The target is a NUDIX family hydrolase from the Microgenomates group.

Target sequence: MDKYQKVAVHAYIKSDDGKFLVTKRSPINDFLPNFFDIPGGTVEFGEDPKEALKREIFEETGLEVKIERPIYIYSEVQKEERHQIWIIYECEFKGGEIKLNPEEHNEYKWVDSKEAQKLPKIIFLEELLKYFNELQSK

Starting nanobody, numbered sequentially along the chain: QVQLVESGGGLVQSGDSLRLSCTASGRLDEDYLLGWYRQAPGKRRELVADIFGNDVQSYADSVKGRFTISRDNTKDTVYLQMNSLKPEDTAVYYCNAISSYLYAQYWGKGTQVTVSS

All structures and binding effects here are model predictions, and experiments might show otherwise.

The first trial put glutamate in place of the binder's Phe52 (CDR2) and histidine in place of Tyr101 (CDR3), and the predicted effect was strongly negative. Phe52 had rested against the target's Lys118, Leu119 and Pro120, and Tyr101 against its Ile123. The variant could not be placed reliably. Both swaps made largely greasy contacts more polar, a plausible cause, and the starting design remained the incumbent.

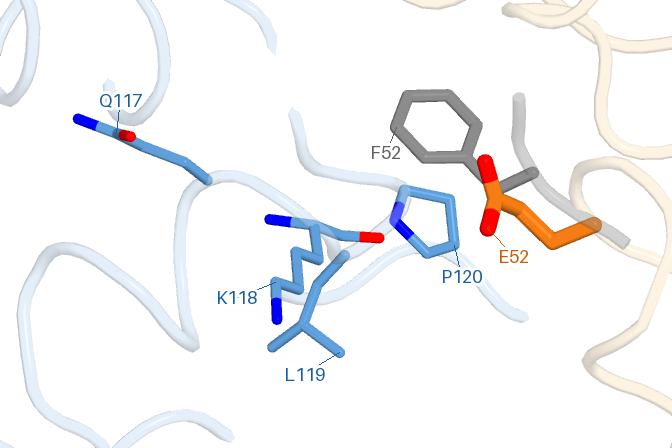
Glutamate in place of Phe52 near target residues Gln117 to Pro120, with the old side chain gray, the new one orange and the target's residues blue. In every panel, a dashed line is a polar contact in that particular model; the discussion ignores those that don't recur across predictions.

Tyrosine in place of both Asp50 and Phe52, in CDR2, was predicted to be very damaging. Asp50 had only grazed the target's Asn34, whereas Tyr50 lay against it and hydrogen-bonded to it and to Lys24. Tyr52 kept the target's Leu119 and Pro120 but lost Lys118. The new hydrogen bonds did not rescue the pair, which was dropped.

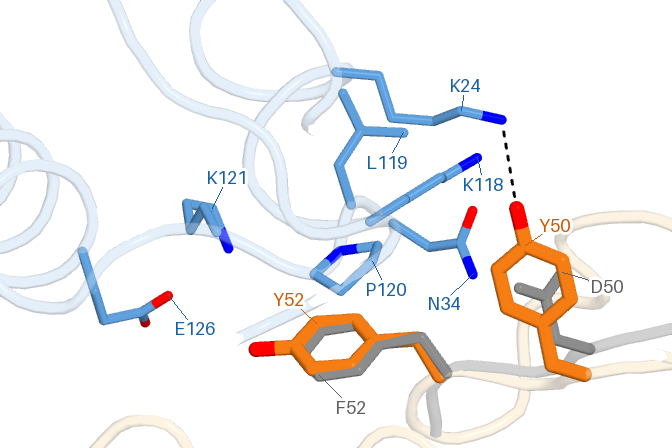
Tyrosines in place of Asp50 and Phe52, with target residues including Lys24, Asn34, Leu119 and Pro120.

Asparagine in place of Ser99, in CDR3, was predicted to be tolerated, without gain. Either small polar side chain just brushed the target's Leu32. A hydrogen bond appeared between the binder's Tyr101 and the target's Glu127, but the incumbent stayed.

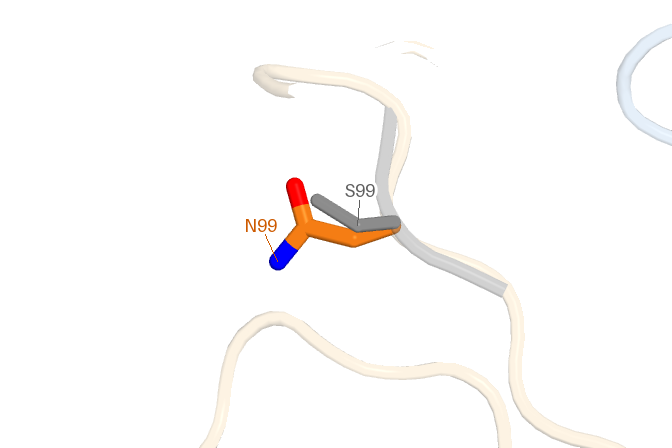
Asparagine in place of Ser99, with no target residue near enough to draw.

Threonine in place of Gln57, in CDR2, was expected to hurt. Glutamine had hydrogen-bonded to the backbone of the target's Lys118 and leaned on Pro120, and threonine, probably too short, did neither. The binder's Asp55 and Tyr103 also lost contacts, and new ones from its Leu47 and Ser58 did not compensate.

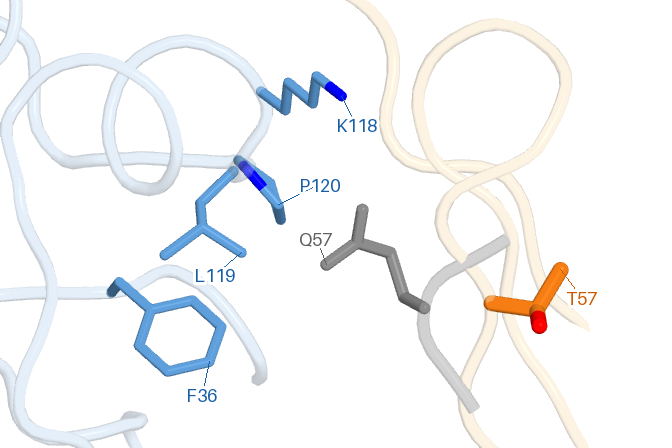
Threonine in place of Gln57, with the target's Phe36, Lys118, Leu119 and Pro120.

With isoleucine in place of Val56, also in CDR2, predicted binding was about the same. Neither residue made lasting contact with the target, so the extra carbon presumably had little to act on. The swap was not kept.

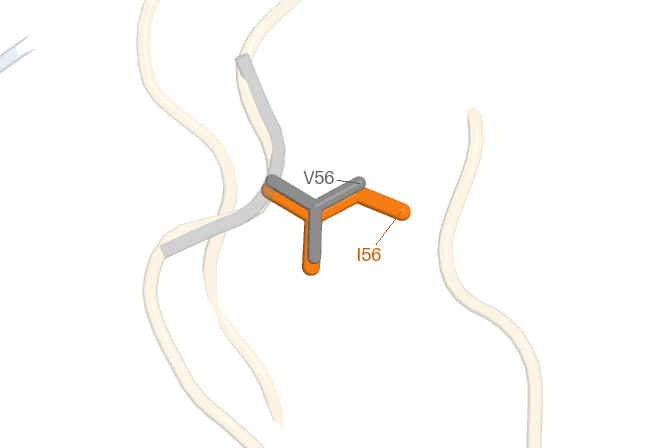
Isoleucine in place of Val56, with no target residue close enough to show.

Serine in place of Asp55 (CDR2) and proline in place of Ile98 (CDR3) were together predicted to impair binding severely. Position 55 loosened its hold on the target's Lys118. Position 98 kept the target's Phe35 but lost Pro33, which the binder's Gln105 took up, along with a hydrogen bond to the target's Asp30 backbone. Proline may have strained the loop, but the two swaps could not be separated.

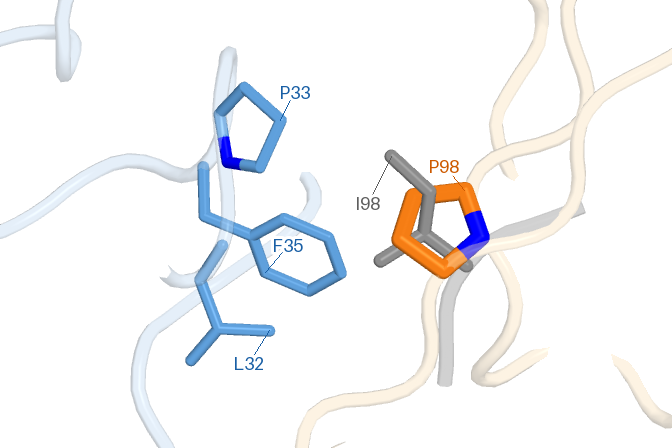
Proline in place of Ile98, with the target's Leu32, Pro33 and Phe35.

Tyrosine in place of Phe52, this time alone, had a neutral predicted effect and was not adopted. The ring still covered the target's Lys118, Leu119 and Pro120, apparently with room for a hydroxyl. This pointed to Tyr50, alone or in combination, as the problem in the second trial.

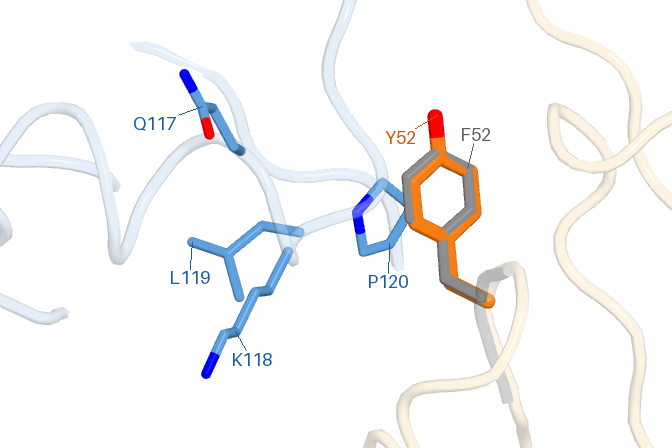
Tyrosine in place of Phe52, with target residues Gln117 to Pro120.

Given arginine in place of Phe52 and leucine in place of Tyr101, the nanobody was far less likely to bind, by the model. No dependable complex emerged to replace the ring contacts with the target's Leu119, Pro120 and Ile123. Arginine may have suited the greasy patch beside the target's Lys118 poorly, though leucine could share the blame.

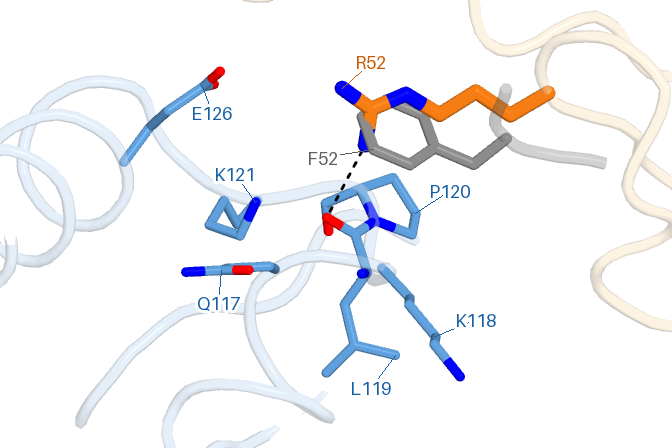
Arginine in place of Phe52, with target residues Gln117 to Lys121 and Glu126.

The next trial combined valine in place of Leu34 (CDR1) with three CDR3 swaps: asparagine in place of Ser99, arginine in place of Tyr101 and aspartate in place of Gln105. The set was predicted to be advantageous and became the incumbent. Arg101 kept the contact with the target's Ile123 and formed a salt bridge with Glu127, despite the like charge of Lys130 nearby. The binder's Ser100 gained a hydrogen bond to the target's Lys121 backbone, while the other swapped residues had no stable contacts. Arginine's greasy stem and charged tip offered a likely explanation, but it was never tested alone.

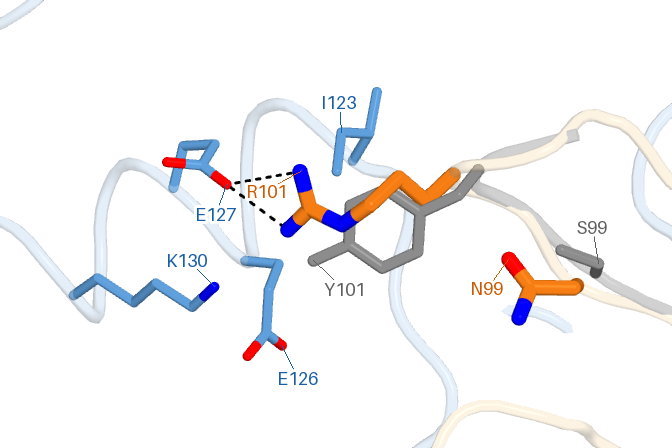
Arginine in place of Tyr101 and asparagine in place of Ser99, with the target's Ile123, Glu126, Glu127 and Lys130.

Tryptophan in place of Asp50, with phenylalanine in place of Tyr103 (CDR3), was expected to hurt badly. Trp50 reached the target's Asn34 and Pro120, but the binder's Asp55 and Gln57 lost their grip on Lys118 and Pro120. Phe103, lacking a hydroxyl, gave up hydrogen bonds to the target's Glu76 and Gln78 and touched only Gln78. Crowding at 50 or the missing hydroxyl could each have contributed.

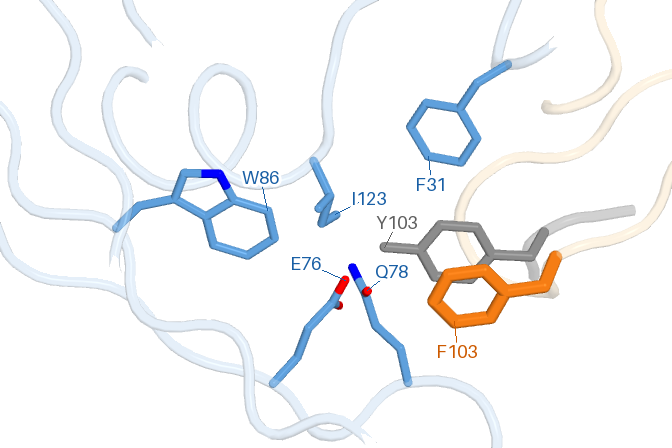
Phenylalanine in place of Tyr103, with target residues including Phe31, Glu76 and Gln78.

Glycine in place of Ile98 was predicted to improve binding, and it was carried forward. Isoleucine had pressed against the target's Pro33 and Phe35, whereas glycine only skimmed Leu32 and Phe35. The nanobody shifted, bringing framework Tyr37 onto the target's Pro27 and Pro33, and framework Arg44 onto Ile28. Some contacts went, including Gln57's hydrogen bond to the target's Lys118. Less bulk or a more flexible loop may have let the framework settle against the target.

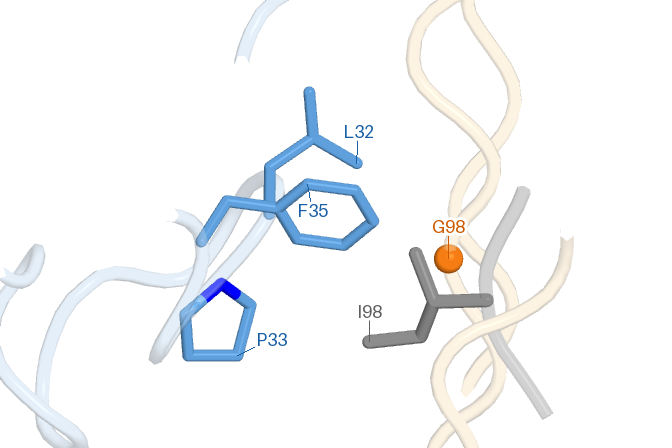
Glycine in place of Ile98, with the target's Leu32, Pro33 and Phe35.

For tyrosine in place of Phe52, glutamate in place of Gln57, tryptophan in place of Asn99 and aspartate in place of Tyr103, the predicted effect was sharply negative. Tyr52 held its contacts, Glu57 eased away from the target's Pro120, and Trp99 gained nothing for its size. Asp103 lost tyrosine's contact with the target's Lys79 and its hydrogen bonds to Gln78 and Arg82, perhaps for lack of reach. Framework contacts from Arg45 and Leu47 also disappeared, so no single cause was established.

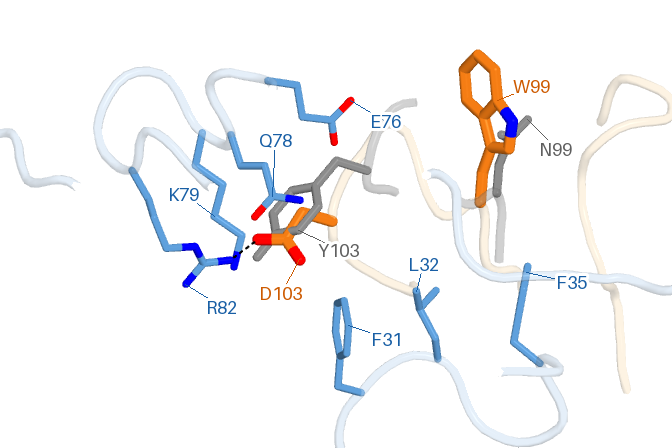
Aspartate in place of Tyr103 and tryptophan in place of Asn99, with target residues including Phe31, Phe35, Gln78 and Arg82.

Lysine in place of Gly53 and threonine in place of Ser58, both in CDR2, were expected to help, and the pair joined the incumbent. Position 53 stayed clear of the target, and position 58 still only brushed its Lys24. The contacts did not explain the gain.

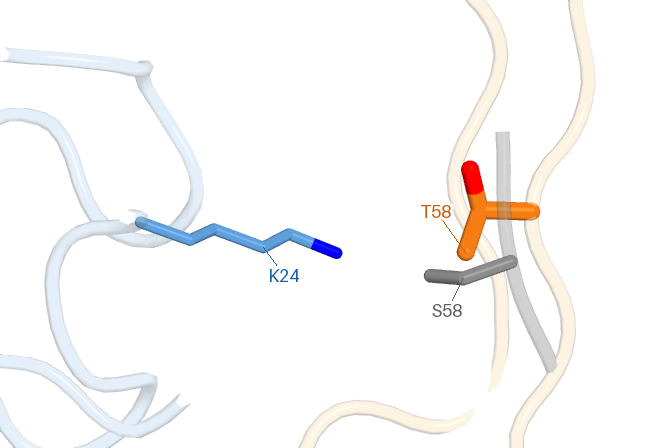
Threonine in place of Ser58, with the target's Lys24.

Another trial put tyrosine in place of Leu33 (CDR1), arginine in place of Asp50, phenylalanine in place of Asn99 and lysine in place of Asp105. These swaps were predicted to be highly damaging, and the model found no convincing arrangement. Leu33 had nestled against the target's Asn34, Phe35 and Pro120, while Asp105 had come to touch Phe31 and hydrogen-bond to the Leu32 backbone. Added bulk and reversed charges were both possible causes.

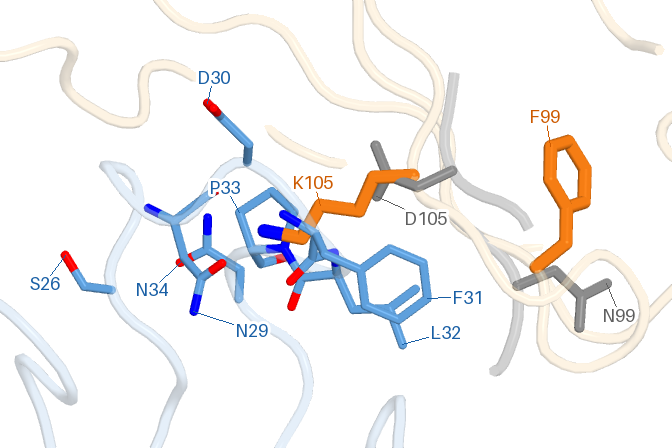
Lysine in place of Asp105 and phenylalanine in place of Asn99, overlaid on the incumbent's pose, with target residues Ser26 and Asn29 to Asn34.

Methionine in place of Leu33 came with three CDR3 swaps: valine in place of Asn96, serine in place of Gly98 and glycine in place of Arg101. By the model, this variant was much less likely to bind. Met33 preserved leucine's contacts and Ser98 met the target's Phe35, but Val96 lost Pro33. Gly101 forfeited the salt bridge to the target's Glu127 and most of the contact with Ile123, and the binder's Arg45 lost its salt bridge to Asp30. These losses plausibly added up.

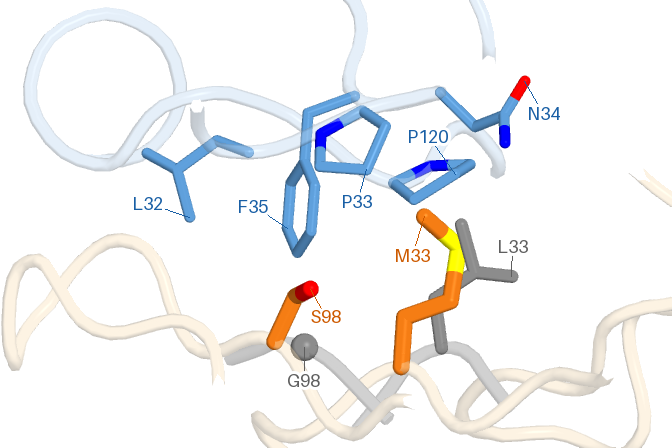
Methionine in place of Leu33 and serine in place of Gly98, with target residues Leu32 to Phe35 and Pro120.

Leucine in place of Phe52 was predicted to impair binding. It still touched the target's Pro120 but no longer Leu119. Since tyrosine had been tolerated, a broad ring seemed to matter here beyond greasiness alone.

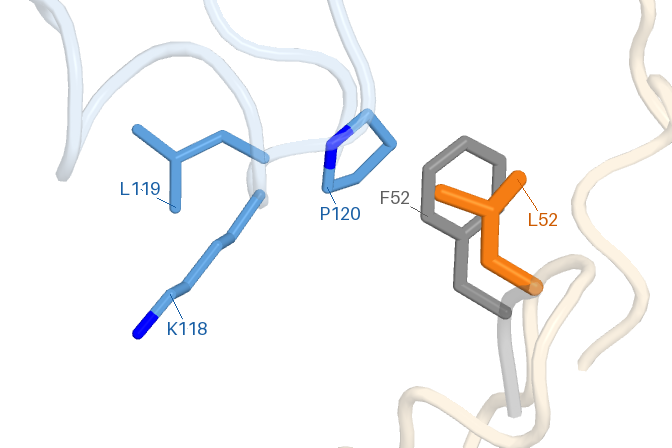
Leucine in place of Phe52, with the target's Lys118, Leu119 and Pro120.

Aspartate in place of Asn96 made no real difference to predicted binding and was not kept. Both residues sat against the target's Pro33, suggesting that their shared shape counted for more than charge.

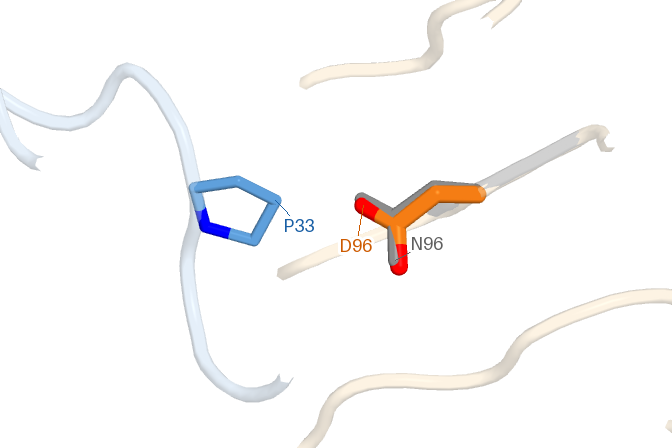
Aspartate in place of Asn96, with the target's Pro33.

The best design overall was therefore the incumbent from the thirteenth trial, carrying Val34, Lys53, Thr58, Gly98, Asn99, Arg101 and Asp105. It was predicted to be far more likely to bind than the starting nanobody, with a confidently modelled interface.

Final sequence: QVQLVESGGGLVQSGDSLRLSCTASGRLDEDYLVGWYRQAPGKRRELVADIFKNDVQTYADSVKGRFTISRDNTKDTVYLQMNSLKPEDTAVYYCNAGNSRLYADYWGKGTQVTVSS

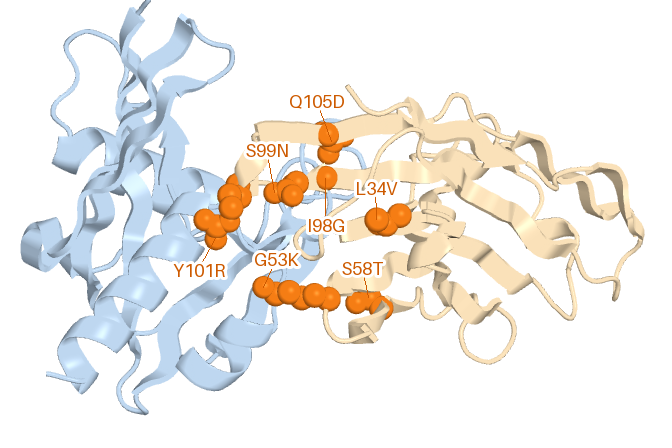
The final complex, with the target pale blue, the binder pale orange and side chains that differ from the start as orange spheres.

For this target, the predictions favored an aromatic ring at binder position 52, over the target's Leu119 and Pro120, and retained leucine at 33, against Asn34, Phe35 and Pro120. In CDR3 they favored glycine at 98. The best design also had Ser100 and Arg101 at the target's Ile123, with the arginine reaching Glu127, and Tyr103 lying on Phe31 while hydrogen-bonding to Arg82. The binder's Asn96 and Asp105, with framework Tyr37, Arg44, Arg45, Leu47 and Trp107, held the target's stretch from Pro27 to Asn34, and those two arginines paired with its Glu103 and Asp30, respectively.

The predictions argued against leucine at 52 and, in the starting pose, threonine at 57. Less certainly, because these swaps came in groups, they disfavored charge at 52, bulk at 50, proline at 98, and giving up Arg101 or Tyr103.